Engineer: The target is a bacterial glutaredoxin domain-containing protein.

Target sequence: MKNIIWTKANCSYCRNAKSMLDEEDIEYEVRLVDEIKWTNDDMLVMAPNELTYPQIFLGEKHVGGCDDLEAYLMLREMGIDT

Starting minibinder sequence: NPLTVAQERRKLERMSRVTTAIAGRTRGRAAARGGRYTPQDQANMANAALLDRLIRQRLEELAQ

Here is the predicted structure of the unmutated complex.
């Protein structure tokens, strides 16, 4: 299963989320929603009812946005697998 | 490099604000949806609450 981050242009939370993944040596695919290759509807297939960017998937787990990723990584650092 | 006690305390205090922000945004999304929490909302709230509890515990340990 691939790790995916759905992003938008000019998105500071997206840059922060990418930085957190990079610091953890987690490989991921960036899906930039530019309404050409990837659309908002494409993101909504995977993350229904989400209103914000980024949206992060670690394998099949929908982690959520930037703050959710930070909480997830902190729990993992503490030895808690969620 | 391992964090100093002061650096660890600052990291934990920042993370405490993150858990509060997650809870607030999740409640806001549910309110916009007529009060219904999705399974993802419930999972995120549970993780935030667990993390908040662990942060408080660690901060108490560092204060000793």
């Amino acid at each position: 299963m691939k790790n995916i981050i759905w992003t938008k242009a000019n998105c500071s939370y997206c840059r922060n989320a990418k930085s957190m993944l990079d610091e953890e040596d987690i490989e991921y695919e960036v899906r930039l929603v530019d309404e050409i290759k990837w659309t908002n509807d494409d993101m909504l297939v995977m993350a229904p009812n989400e209103l914000t960017y980024p949206q992060i998937f670690l394998g099949e787990k929908h982690v959520g946005g930037c703050d959710d990723l930070e909480a997830y990584l902190m729990l993992r650092e503490m030895g808690i697998d969620t | 490099n391992p964090l100093t006690v002061a650096q660890e305390r600052r990291k934990l205090e920042r993370m405490s604000r993150v858990t509060t922000a997650i809870a607030g945004r999740t409640r806001g999304r549910a309110a916009a949806r007529g009060g219904r929490y999705t399974p993802q909302d419930q999972a995120n709230m549970a993780n935030a609450a667990l993390l908040d509890r662990l942060i408080r515990q660690r901060l108490e340990e560092l204060a000793q």

Analyst: All structures and outcomes here are computed predictions, with no measurements behind them.

Engineer: What does K11→S, in the binder's first helix, do?

Analyst: It is expected to hurt badly. K11 forms a salt bridge with the target's E77, and with serine the binder has no reliable predicted placement. A short, neutral side chain probably cannot replace lysine's reach and positive charge. The starting design remains the running best.

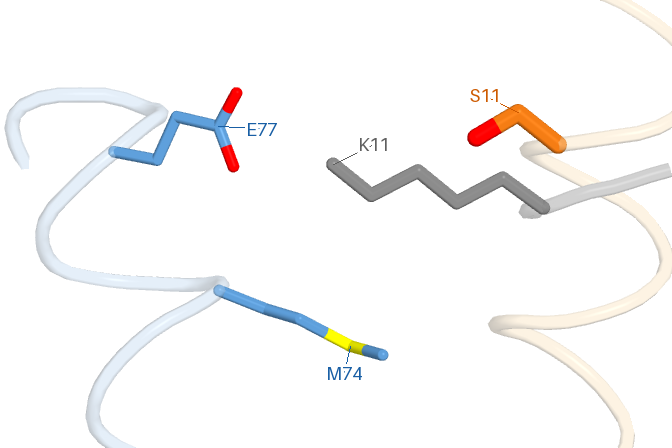
K11→S beside the target's M74 and E77, with the old side chain gray, the new one orange and target residues blue. Dashes in these pictures mark polar contacts in a single prediction; some don't hold up in repeat predictions, and the text doesn't count them.

Engineer: What about L51→V in the second helix?

Analyst: That variant is far inferior by the score and is dropped. L51 rests against a nonpolar helical patch formed by the target's A71, M74, L75 and M78. Valine gives no convincing complex, perhaps because its shorter side chain, branched near the backbone, fits that patch poorly.

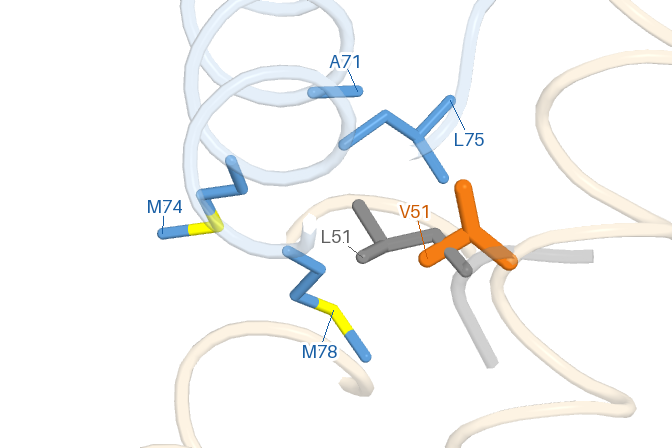
L51→V with the target's A71, M74, L75 and M78.

Engineer: And K11→R with I22→L, both in the first helix?

Analyst: The score is essentially unchanged, so neither is kept. Arginine preserves the salt bridge to the target's E77, while leucine retains isoleucine's contact with the target's D67 and adds A71. The binder shifts: its R14 loses a salt bridge to the target's E70, and its M15 and V18 change packing partners.

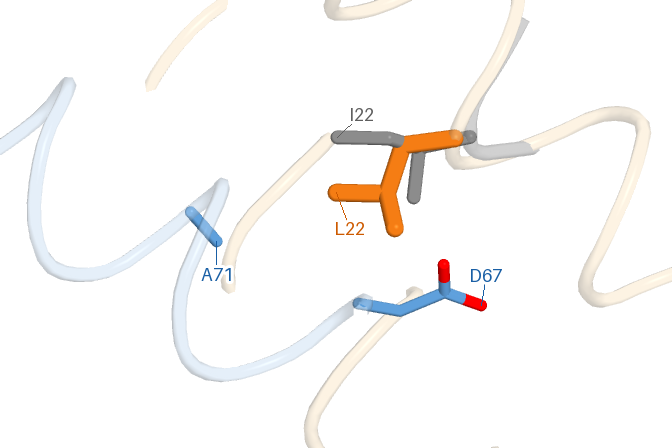
I22→L near the target's D67 and A71, with the old binder laid onto the new pose.

Engineer: How do R14→Q and V18→L fare in that same helix?

Analyst: They are computed to be unfavorable and are discarded. In the running best, R14 pairs with the target's E70 and V18 lies against its D67. The variant's placement is too uncertain to tell which substitution is responsible.

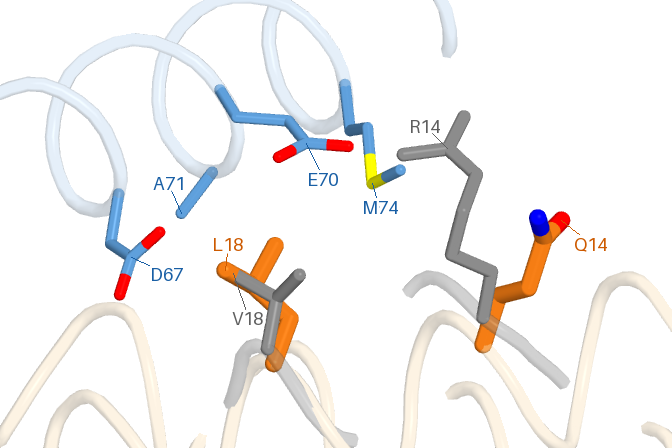
V18→L and R14→Q with the target's D67, E70, A71 and M74.

Engineer: What happens with R33→N in the binder's loop?

Analyst: This variant is superior by the score and becomes the running best. R33 only grazes the target's N49, and asparagine makes no consistent contact with the target, so the contacts do not explain the gain.

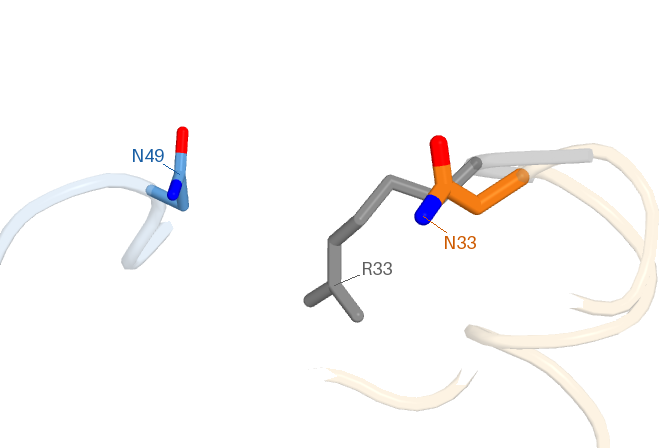
R33→N with the target's N49.

Engineer: With N33 carried forward, what does L51→I do?

Analyst: It is computed to be strongly unfavorable, so leucine stays. Its packing against the target's A71, M74, L75 and M78 gives way to an uncertain complex. Isoleucine matches leucine in size but, like valine, branches near the backbone, which suggests that shape matters here beyond hydrophobicity.

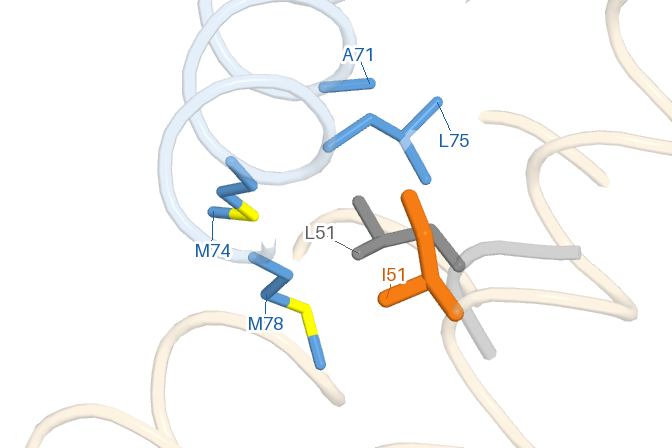
L51→I among the target's A71, M74, L75 and M78.

Engineer: How about R25→Y in the first helix with Q40→R in the second?

Analyst: The pair is expected to hurt considerably and is not kept. R25 forms salt bridges with the target's D67 and D68, while Q40 leans on the target's H62 and hydrogen-bonds to it, including to its backbone. No dependable arrangement emerges for the variant, and the two effects cannot be separated.

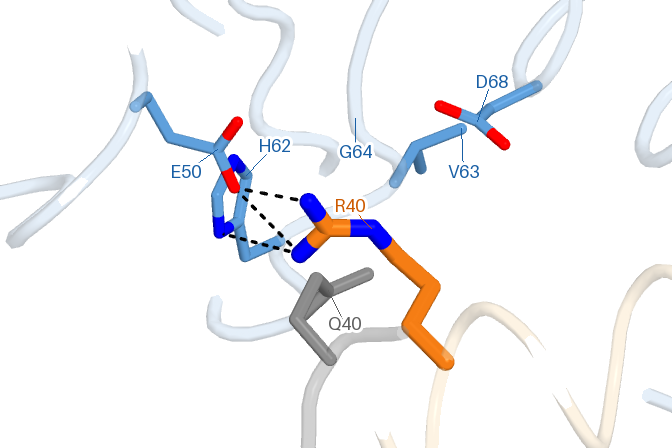
Q40→R with the target's E50, H62, V63, G64 and D68.

Engineer: What of I22→Y together with N44→V in the second helix?

Analyst: They are computed to be favorable, and both enter the running best. Where I22 touches only the target's D67, tyrosine spreads across D67, D68 and A71 and hydrogen-bonds to D68. Valine merely brushes D68, against which N44 was packed. The binder's M15 also moves from the target's E70 to M78, and its V18 from the target's D67 to E70 and M74. A ring bearing a hydroxyl plausibly suits this partly acidic surface, and the new methionine contacts may contribute, but neither substitution can be credited alone.

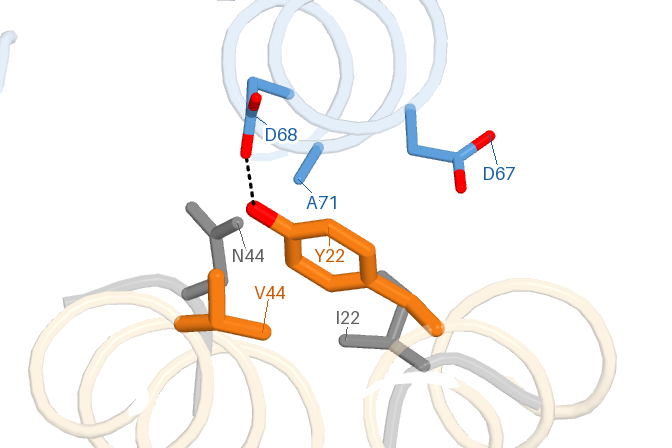
I22→Y and N44→V near the target's D67, D68 and A71, with the old binder laid onto the new pose.

Engineer: On that background, what do Q40→H and N47→W do in the second helix?

Analyst: By the score, the result is far inferior, and it is set aside. Q40 now only skims the target's E50 and D68, while N47 sits against its L75. The variant cannot be placed reliably. Tryptophan may be too bulky there, although histidine could also be responsible.

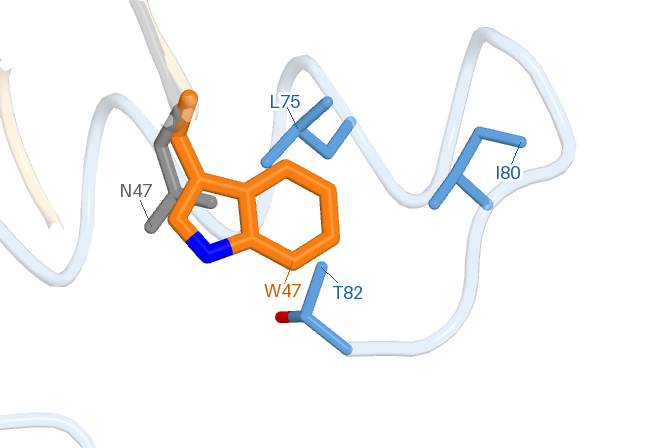
N47→W near the target's L75, I80 and T82, with the variant laid onto the earlier design's pose.

Engineer: And L12→E with Y22→N in the first helix?

Analyst: These are expected to hurt severely, and neither is retained. L12 lightly touches the target's M78, and Y22 covers its D67, D68 and A71. The new contacts are uncertain, but asparagine offers less packing surface, and glutamate may be unwelcome near an already acidic target helix.

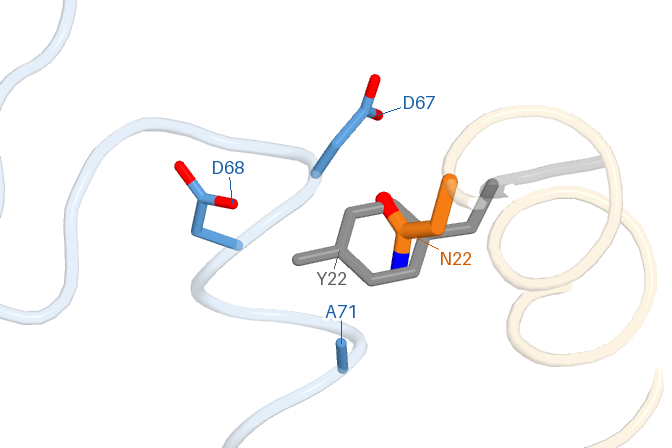
Y22→N with the target's D67, D68 and A71.

Engineer: What does K11→M do alone?

Analyst: It is computed to be highly unfavorable, so lysine stays. Methionine is similarly long and flexible but cannot form the salt bridge to the target's E77, and no credible complex results. Since serine also fares poorly and the arginine-containing variant holds level, positive charge seems to be what this position needs.

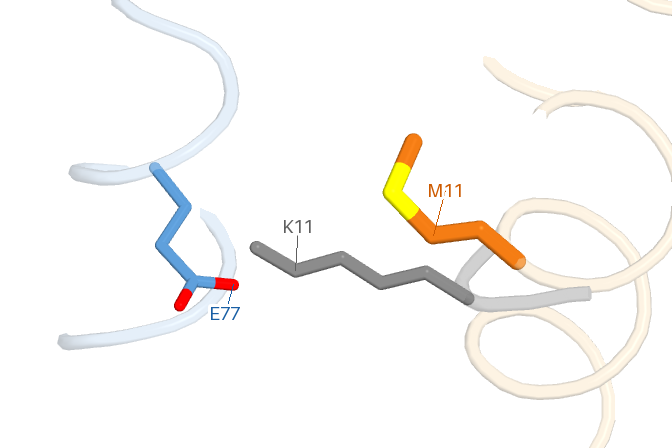
K11→M beside the target's E77.

Engineer: How does R25→A compare?

Analyst: It is about level by the score, and the running best keeps R25. Alanine gives up the salt bridge to the target's D67 and makes no lasting contact of its own. That bridge appears dispensable, so seeing a charge pair in a model does not establish its importance.

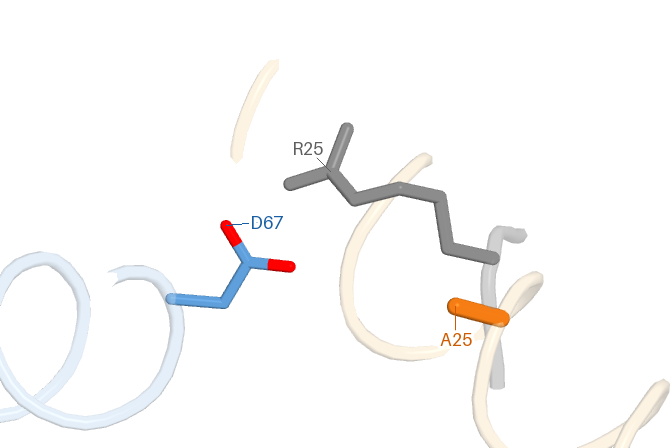
R25→A beside the target's D67.

Engineer: What about V18→Y in the first helix with L50→R in the second?

Analyst: That variant is greatly inferior by the score and is dropped. V18 nestles against the target's E70 and M74, and L50 against its L75 and I80. No trustworthy placement remains. Crowding by tyrosine or a charge on the nonpolar patch could each account for that.

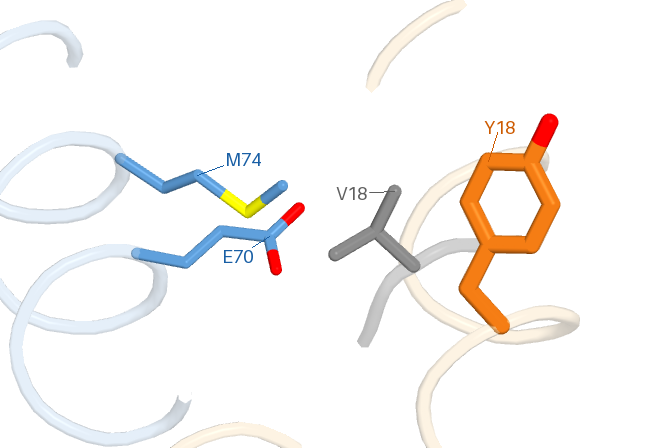
V18→Y with the target's E70 and M74.

Engineer: And K11→M combined with M15→I, one helical turn along?

Analyst: The combination is expected to hurt a great deal and is rejected. K11 pairs with the target's E77 and M15 lies against its M74 and M78, whereas the variant has no well-defined interface. K11→M already does badly alone, so this says little about isoleucine.

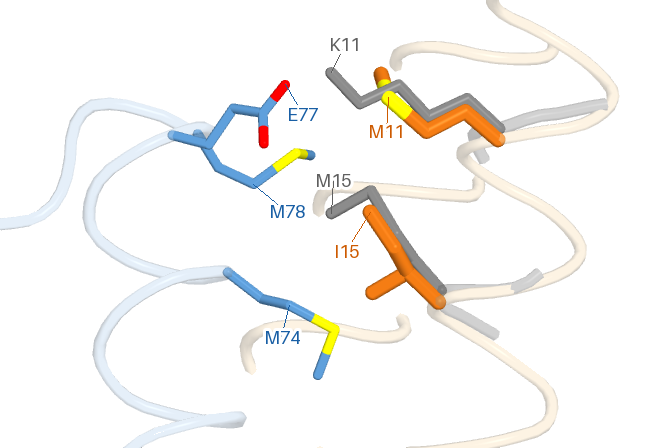
M15→I and K11→M near the target's M74, E77 and M78, with the variant laid onto the earlier design's pose.

Engineer: What comes of K11→N with I55→R in the second helix?

Analyst: They are computed to be very unfavorable, leaving the running best unchanged. Asparagine removes the charge facing the target's E77, and arginine replaces a nonpolar side chain resting on its M78. The resulting complex is uncertain. This fits the other neutral replacements of K11, though I55→R may add its own cost.

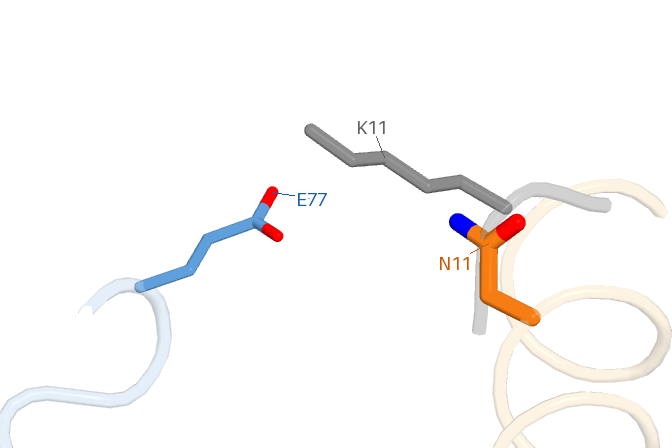
K11→N beside the target's E77.

Engineer: How do Y22→I and Q40→R fare together?

Analyst: They are expected to help, and both are kept. Isoleucine gives up tyrosine's hydrogen bond to the target's D68 and rests against D67 and E70. Where Q40 scarcely reaches the target, R40 forms a salt bridge with its E50, hydrogen-bonds to its H62 and the backbone of its V63, and lies against its H62, G64 and D68. The binder's R29 also gains a salt bridge to the target's D67, and its V44 settles against the target's D68.

Arginine's length, charge and hydrogen-bond donors plausibly suit this site, although its effect is not isolated. Q40→R did badly alongside R25→Y on an earlier background, so a poor pair need not rule out each member.

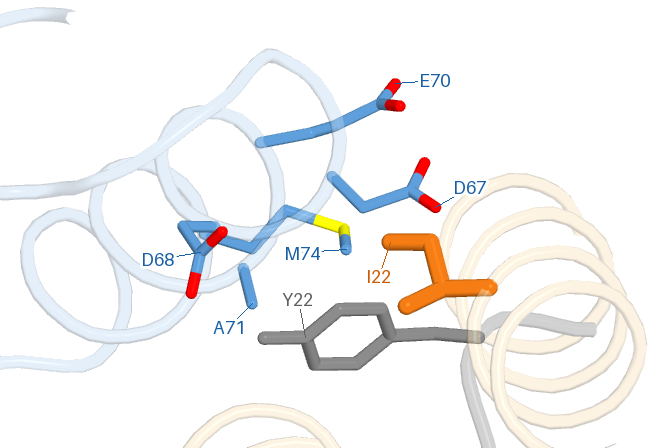
Y22→I with the target's D67, D68, E70, A71 and M74.

Engineer: Which design is best overall?

Analyst: That last variant, which is far superior to the start by the score and has a confidently predicted interface. It carries R33→N, Q40→R and N44→V, with position 22 back to isoleucine.

Final sequence: NPLTVAQERRKLERMSRVTTAIAGRTRGRAAANGGRYTPRDQAVMANAALLDRLIRQRLEELAQ

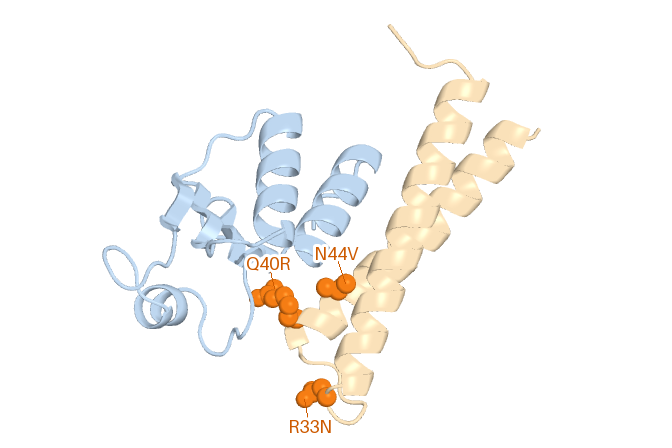
The whole final complex, with the target pale blue, the binder pale orange and side chains that differ from the start as orange spheres.

Engineer: What does this target want from a binder?

Analyst: The predictions favor nonpolar packing along the target's helix from A71 to M78, flanked by positive charges facing its acidic residues. The clearest preferences are leucine at binder position 51 and lysine, or probably arginine, at position 11, opposite the target's E77. The binder's M15, V18, L50, L54 and I55 supply further hydrophobic packing, and its N47 rests on the target's L75, though none is tested alone.

At the other end, the best prediction has arginine at binder position 40, reaching the target's E50 and the strand from H62 to G64. A sizeable side chain at binder position 22, such as isoleucine, leucine or tyrosine, covers the target's D67. The binder's R25 and R29 also pair with that aspartate, although R25 appears dispensable where tested. Asparagine is favored at binder position 33 for no evident contact reason.

The predictions argue against neutral residues at position 11 and branching near the backbone at position 51. More tentatively, because the evidence comes from paired substitutions, they discourage large aromatics at 18, 25 and 47, a small polar residue at 22, and new charges at 12, 50 and 55.